User: I have an antibody Fv, VH and VL, and a target.
Target sequence: MPRTPQKLLADAIAAGEAILAFTAGKTRQHYGLDMLLRSAVERQFEILGEAIRRLEVLDSRLALKISEHRRIIAFRNLIAHGYDSLDDDVVWQTITEKVPVLLNDARVLLDECDRQGGTK
Starting VH and VL: VH: EVQLVESGGGLIQPGGSLRLSCSASEFDIEIQAMTWVRQAPGKGLEWVSIISIFDYPRYADSVKGRFSISRDDSRNTLYLQMNSLRAEDTAVYYCARQTVRSSGGRGSPFLDIWGQGTMVTVSS VL: QSALTQPPSASGSPGQSVTISCTGTRSDVGDLRYVSWYQQHPGKAPKLIISEVSKRPSGVPARFSGSKSGNRASLTVSGLQTEDEADYYCSSVASGSNNIVFGTGTKVTVL

Backbone model:
Amino acid sequence: MPRTPQKLLADAIAAGEAILAFTAGKTRQHYGLDMLLRSAVERQFEILGEAIRRLEVLDSRLALKISEHRRIIAFRNLIAHGYDSLDDDVVWQTITEKVPVLLNDARVLLDECDRQGGTK
Amino acid sequence: EVQLVESGGGLIQPGGSLRLSCSASEFDIEIQAMTWVRQAPGKGLEWVSIISIFDYPRYADSVKGRFSISRDDSRNTLYLQMNSLRAEDTAVYYCARQTVRSSGGRGSPFLDIWGQGTMVTVSS
Amino acid sequence: QSALTQPPSASGSPGQSVTISCTGTRSDVGDLRYVSWYQQHPGKAPKLIISEVSKRPSGVPARFSGSKSGNRASLTVSGLQTEDEADYYCSSVASGSNNIVFGTGTKVTVL
Repeated sequence: MPRTPQKLLADAIAAGEAILAFTAGKTRQHYGLDMLLRSAVERQFEILGEAIRRLEVLDSRLALKISEHRRIIAFRNLIAHGYDSLDDDVVWQTITEKVPVLLNDARVLLDECDRQGGTK
Repeated sequence: EVQLVESGGGLIQPGGSLRLSCSASEFDIEIQAMTWVRQAPGKGLEWVSIISIFDYPRYADSVKGRFSISRDDSRNTLYLQMNSLRAEDTAVYYCARQTVRSSGGRGSPFLDIWGQGTMVTVSS
Repeated sequence: QSALTQPPSASGSPGQSVTISCTGTRSDVGDLRYVSWYQQHPGKAPKLIISEVSKRPSGVPARFSGSKSGNRASLTVSGLQTEDEADYYCSSVASGSNNIVFGTGTKVTVL
């Protein structure tokens, strides 16, 4: 099935929003103690990173408009391969400091793609 | 070839400041966790600091508040800013790449590429 | 107290085997989940020789092997050669902080 930039951006936005919803009102200490929450967040980071990776493959110029897109893709690979020793401090800081920036960039880019009739 | 080259070491008085640099070749530090490790003369290896792929730093308790790790992706260079230096900071400082490898199970962090080191001497 | 304890020295004649222990004595490293070993010749940078308890990177001779049981990891150098004379450090990861920690180091002498 062909993926459009709009679909990939929507998938990334949904995953990022889920991460923020799952962690709302929680602390770093709670996150470290809650295996269910960690698993849920990690799954959403895999979805988010995969969407950005596919966006980069589809059109690298669009991926460049997502701040730190290469790091987002690399973080997904780290999560997929570093199962139980993933640094919870790094994940927590990524949730609080990077996910909101990604969401803003993805929303802006999605709006641009919708106005232009859908970029392939 | 994949290389790390440290520079910026030297002789400094207690209370002084020094910035170490670590230039990377043939890989992008932007997408790697990068580490500083030091070794006092005749002593063992001591972990100093790490910077994550998203620029989140961590520090050993012995340097917290005095040292600052950073990187410049455009120059492919890692830095260690050392302030309020003390005699016990005298060491060879190595930069290293921290890699986590998955092999069908649990990933394991390790330091797969090391620089040659740069000597920092803190002495009156 | 040290997180990872190694004997300060070990020795053997060429062709013999030398085994270096690494014991997780602090509670945050007692499981030794993330063991690696580094070789350091005098005046040189450390070099990774074992990761993931027992994996050898490309270019590391097969005479180096690693194992783990409980709170103790071991590096064995079989068929000892003169160029194996070096300092050897184990490392692991402290739980909670996820910081790498190094063992106390073992000087291997080839007699």
What is the target, and where does the Fv sit?

Advisor: It is a DUF86 domain-containing protein from Pseudomonadota, and the sequence may be one domain of it. The site is mostly helical. It combines basic residues (R70, R71, K98), a greasy patch (A74, F75, L78, V90) and an acidic stretch (D84, D87, D88, D89). Structures and outcomes here are all computed: each effect is read from a predicted complex and scored at its interface, not measured. Whether any design really binds is unknown. Numbering runs sequentially along each chain. The starting Fv is the first reference, and it has no reliable predicted placement on the target.

User: Take the mutant I31L/I53R/Y56F in VH. What happens?

Advisor: I31 is in CDR-H1, and I53 and Y56 are in CDR-H2. Without a reliable placement, their contacts in the reference can't be read. Predicted affinity decreases, and the reference stays. The mutant has no dependable pose either, so the contacts explain nothing, and the three changes can't be separated.

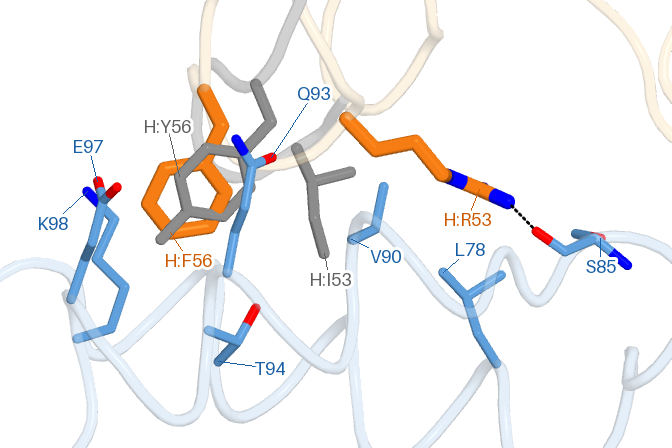
VH Y56F and I53R, old side chains gray and new ones orange, near the target's L78, V90, Q93, E97 and K98 in blue. Only one of the repeated predictions is pictured each time, with dashes for its possible hydrogen bonds; the discussion ignores those that don't recur across predictions.

User: What about Y34H in VL?

Advisor: Y34 is in CDR-L1, and its contacts are equally unreadable in the reference. The change leaves predicted affinity about the same, so it is not carried forward. H34 has no trustworthy placement. Both side chains are aromatic and polar, which may be why the swap matters little here.

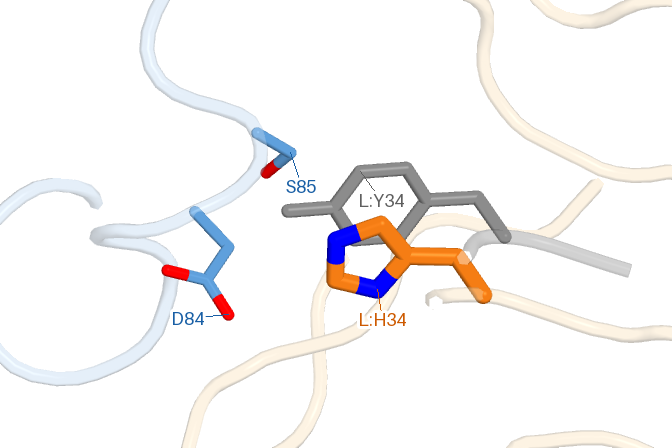
VL Y34H beside the target's D84 and S85.

User: And I53Y alone in VH?

Advisor: The old I53 still has no readable contacts. With tyrosine there, predicted affinity decreases, and the reference is unchanged. The new pose is unreliable too, so the contacts offer no reason. This time, though, the effect belongs to a single change.

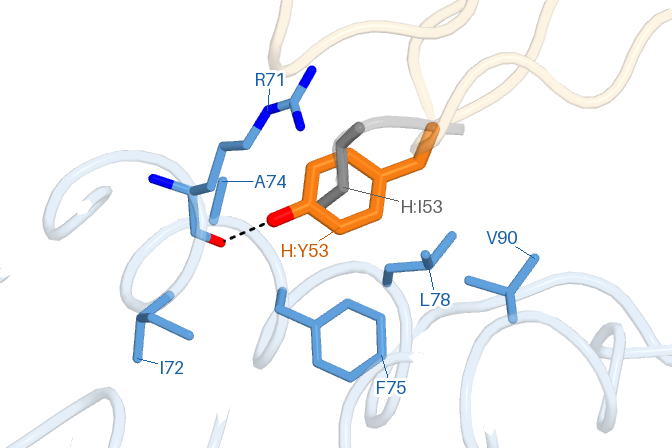
VH I53Y near the target's R71, A74, F75, L78 and V90.

User: Now P57A in VH together with Y34H in VL?

Advisor: P57 is in CDR-H2, and neither old residue has a contact that can be read. Predicted affinity increases, so this mutant becomes the reference, carrying A57 and H34. H34 now hydrogen-bonds to the target's D84, while A57 has no lasting contact with the target. Y34H alone made no difference, so P57A, or the pairing, probably matters. Losing proline's rigid ring might help the loop settle, but the contacts don't show that.

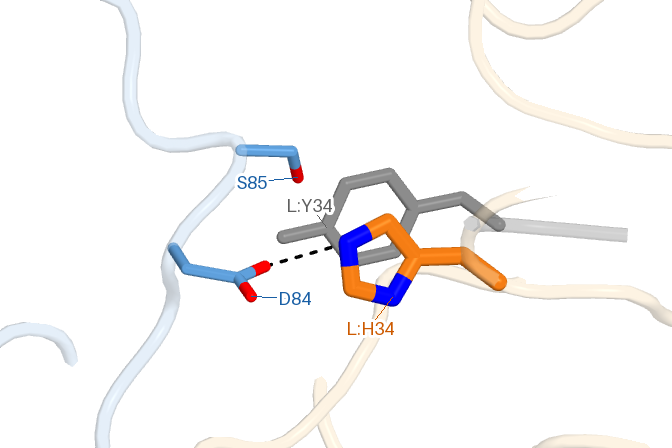
VL Y34H beside the target's D84 and S85.

User: How does I31L/I53D in VH compare?

Advisor: In the reference, I31 rests against the target's R70 and A74, and I53 against its R71, A74 and F75. The double mutant brings a large decrease in predicted affinity, so both isoleucines stay. Neither new residue has a reliable placement. A likely reason is that aspartate puts a charge where isoleucine met greasy A74 and F75, but the share due to I31L is unknown.

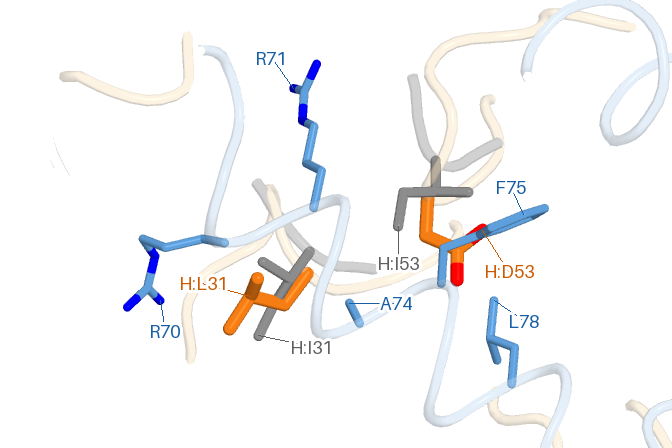
VH I53D and I31L, laid onto the reference pose, near the target's R70, R71, A74, F75 and L78.

User: What does S97K in VL do?

Advisor: S97, in CDR-L3, has no lasting contact with the target. Predicted affinity increases with lysine, and K97 enters the reference. Its own contact is light, grazing the target's S85 and D87. Elsewhere, VH R58 gains a salt bridge with target D89 and VH R106 one with target D84, while VH Y56 loses hydrogen bonds to the target's Q93 backbone and E97. Placing a positive charge near an acidic stretch probably helps.

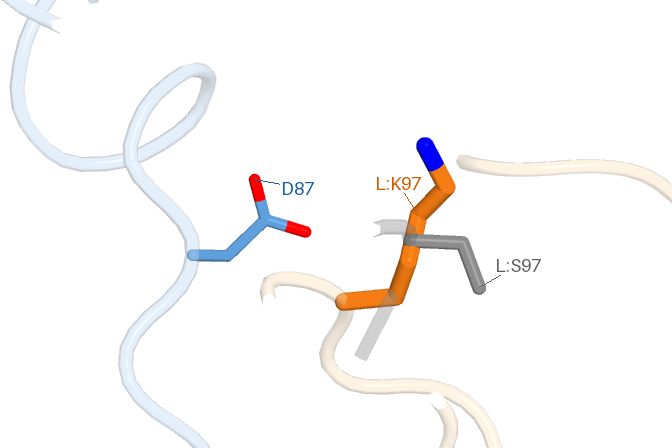
VL S97K near the target's D87, with the old binder laid onto the new pose.

User: And F54M in VH with H34Y in VL?

Advisor: F54, in CDR-H2, lies against the target's E68, R71, I72, F75, T94 and K98. H34 only grazes D84 and S85. This pair gives a large increase in predicted affinity and becomes the reference, with M54 in place and the original Y34 restored. M54 keeps R71, I72, F75 and K98 and adds V90. Y34 hydrogen-bonds to target D84 and lies against it. VH Y56 also regains its bond to the Q93 backbone. Methionine's flexible, greasy chain may suit this mixed surface, but the pair doesn't show which change matters more.

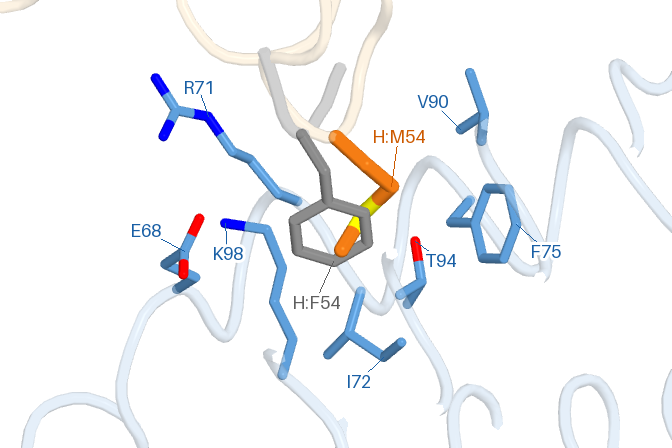
VH F54M near the target's R71, I72, F75, V90 and K98.

User: What if I53Y and R106Q in VH are combined with Y34H in VL?

Advisor: I53 touches the target's R71, A74 and L78. R106, in CDR-H3, brushes H81, and Y34 holds D84. Predicted affinity decreases by a large margin, and the reference stands. Y53 meets F75, L78 and V90 instead, while Q106 and H34 keep the contacts of the residues they replace. VL N98 loses its backbone hydrogen bond to target D87. Tyrosine's bulk is a plausible culprit, since I53Y alone also lowered the prediction, but the trio doesn't prove it.

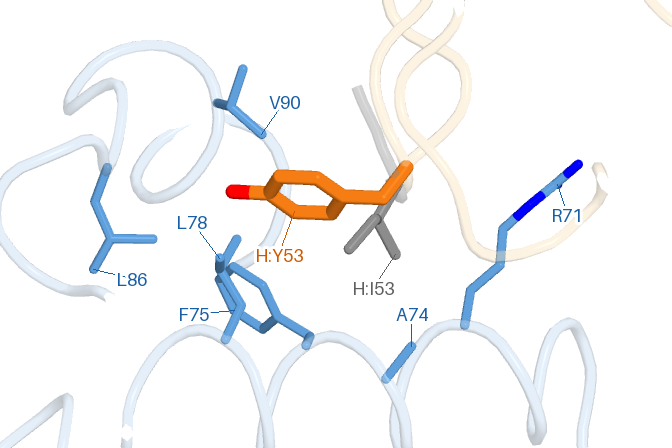
VH I53Y near the target's R71, A74, F75, L78 and V90.

User: Does G105V in VH change much?

Advisor: G105, in CDR-H3, makes only slight contact with the target's H81. Predicted affinity decreases with valine, so glycine stays. V105 has no lasting contact. Elsewhere, VH I53 loses target L78, and VH D55 leaves target R71 and ends up near E68, which is also negative. The added bulk may disturb the loop, though the local contacts don't show how.

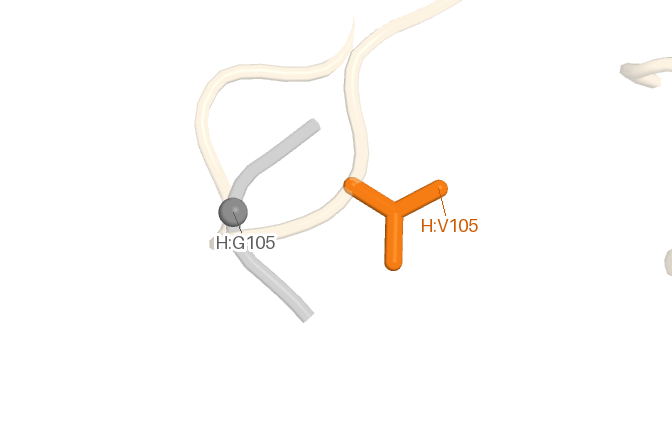
VH G105V, with no target residue close enough to be drawn.

User: Then G105L in VH with Y34F and N98F in VL?

Advisor: G105 still only brushes target H81. Y34 hydrogen-bonds to D84, and N98, in CDR-L3, rests on D87 and bonds to it through its backbone. The result is a large decrease in predicted affinity, and none of the three is kept. L105 lightly meets Y83 and D84. F98 keeps both D87 contacts and adds V90, while F34 merely grazes D84. Phenylalanine has no hydroxyl to hydrogen-bond with that aspartate, which probably contributes, but the changes aren't separated.

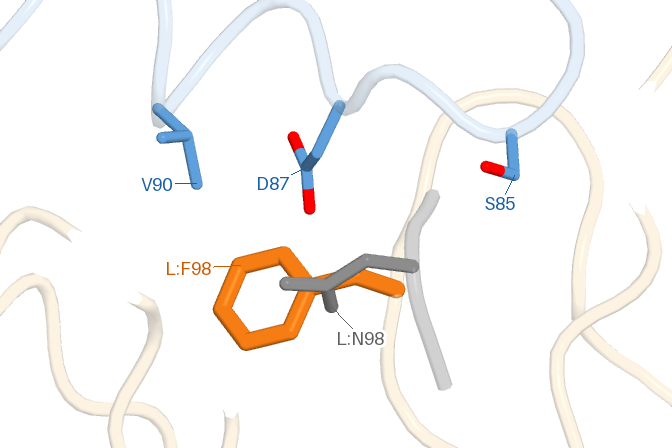
VL N98F near the target's S85, D87 and V90.

User: What about Y56S in VH?

Advisor: Y56 lies against the target's V90, Q93, E97 and K98, and hydrogen-bonds to the Q93 backbone and to E97. Losing it costs a great deal: predicted affinity decreases sharply, and tyrosine stays. S56 keeps only V90 and a hydrogen bond to Q93. Serine is probably too small to replace the ring's broad contact, and here a single change carries the whole effect.

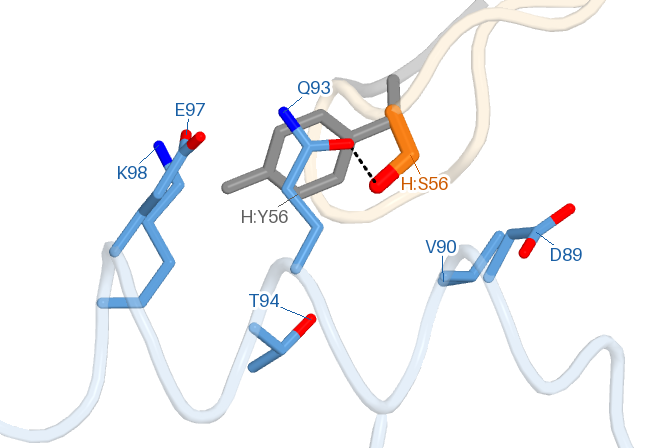
VH Y56S near the target's V90, Q93, E97 and K98.

User: R101K in VH keeps the charge. Does it matter?

Advisor: R101, in CDR-H3, has only a faint contact with target H81. Even so, predicted affinity decreases, and arginine remains in the reference. K101 loses that contact. VH I53 also loses target A74 and L78, and VH D55 loses R71. Keeping the charge is evidently not enough in the model, but these contacts don't clearly say why.

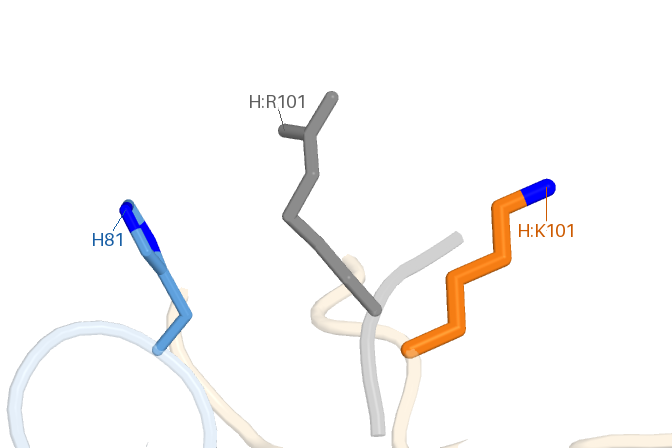
VH R101K near the target's H81.

User: And G30R in VL?

Advisor: G30, in CDR-L1, has no lasting contact with the target. The mutant's predicted affinity decreases, so G30 is retained. R30 finds no lasting contact either. At a distance, VH I53 loses target L78, and VH Y56 loses its bond to the Q93 backbone. The new arginine brings bulk and charge without a partner, but how that reaches VH is unexplained.

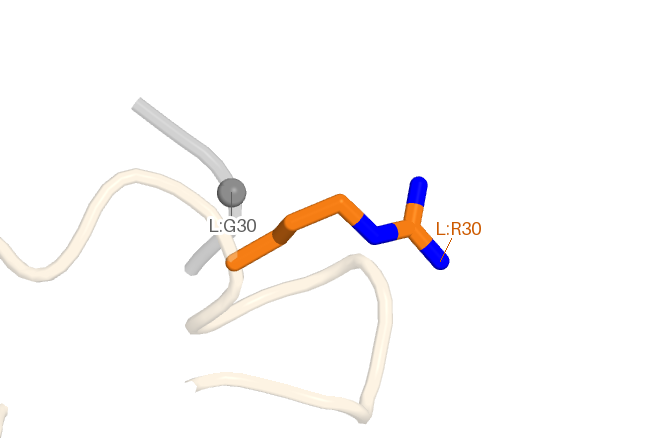
VL G30R, with no target residue close enough to be drawn.

User: How about E30D and D55S in VH with G96R in VL?

Advisor: E30, in CDR-H1, has a salt bridge with target R70 and a backbone hydrogen bond to R71. D55, in CDR-H2, has a salt bridge with R71. G96, in CDR-L3, shares a backbone-to-backbone hydrogen bond with D88. Together the changes increase predicted affinity, and all three join the reference. D30 keeps the salt bridge and the backbone bond, and S55 hydrogen-bonds to R71. R96 keeps the backbone bond and adds salt bridges with E42 and D88, despite sitting near the like-charged R38. Those new charge pairs are a likely source of the gain, though no single change is isolated.

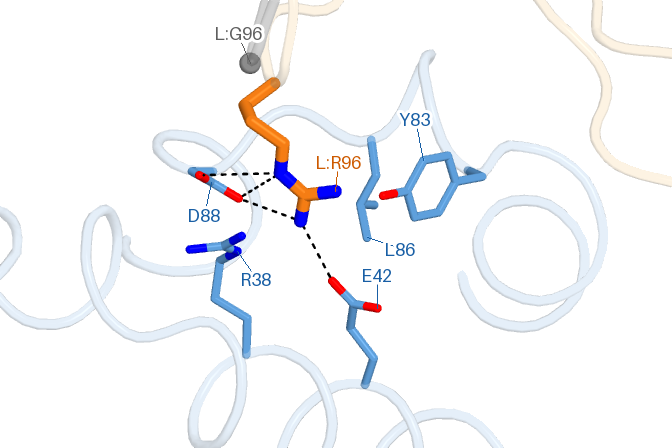
VL G96R near the target's R38, E42 and D88.

User: So which design is best overall, and what does it teach?

Advisor: The best is this latest reference, with a large increase in predicted affinity over the start and a confident predicted interface. It carries E30D, F54M, D55S and P57A in VH, and G96R and S97K in VL.
Final VH and VL: VH: EVQLVESGGGLIQPGGSLRLSCSASEFDIDIQAMTWVRQAPGKGLEWVSIISIMSYARYADSVKGRFSISRDDSRNTLYLQMNSLRAEDTAVYYCARQTVRSSGGRGSPFLDIWGQGTMVTVSS VL: QSALTQPPSASGSPGQSVTISCTGTRSDVGDLRYVSWYQQHPGKAPKLIISEVSKRPSGVPARFSGSKSGNRASLTVSGLQTEDEADYYCSSVASRKNNIVFGTGTKVTVL

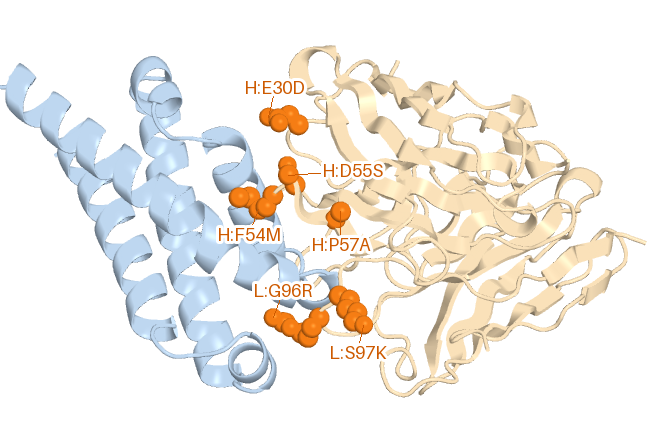
The whole final complex, target pale blue and binder pale orange, with side chains that differ from the start as orange spheres.

User: What does this target want from a binder?

Advisor: The predictions favor a greasy, medium-sized side chain at VH 53, against the target's A74, F75 and L78. Isoleucine stays ahead in every mutant there: tyrosine alone lowers the prediction, and arginine and aspartate do so in combinations. VH 56 favors tyrosine, which pairs ring contact with hydrogen bonds at Q93 and E97; serine alone is much worse. Methionine at VH 54 looks better than phenylalanine, though it arrived with H34Y.

Around the acidic stretch, positive charge within reach of a partner is favored. K97 in VL helps on its own, and R96 helps in company. In the final model, VH R58 also forms salt bridges with D87 and D89. Facing the target's R70 and R71, acidic or polar side chains fit at VH 30 and 55, but the merits of D30 and S55 were not separated. At VL 34, a side chain that can hydrogen-bond to D84 seems useful, with tyrosine in the best design.

What to avoid is charge or extra bulk at VH 53, bulk at VH 105, and loss of the ring at VH 56. Positions with little contact still deserve care: R101K in VH and G30R in VL both lower the prediction, for reasons the contacts leave open.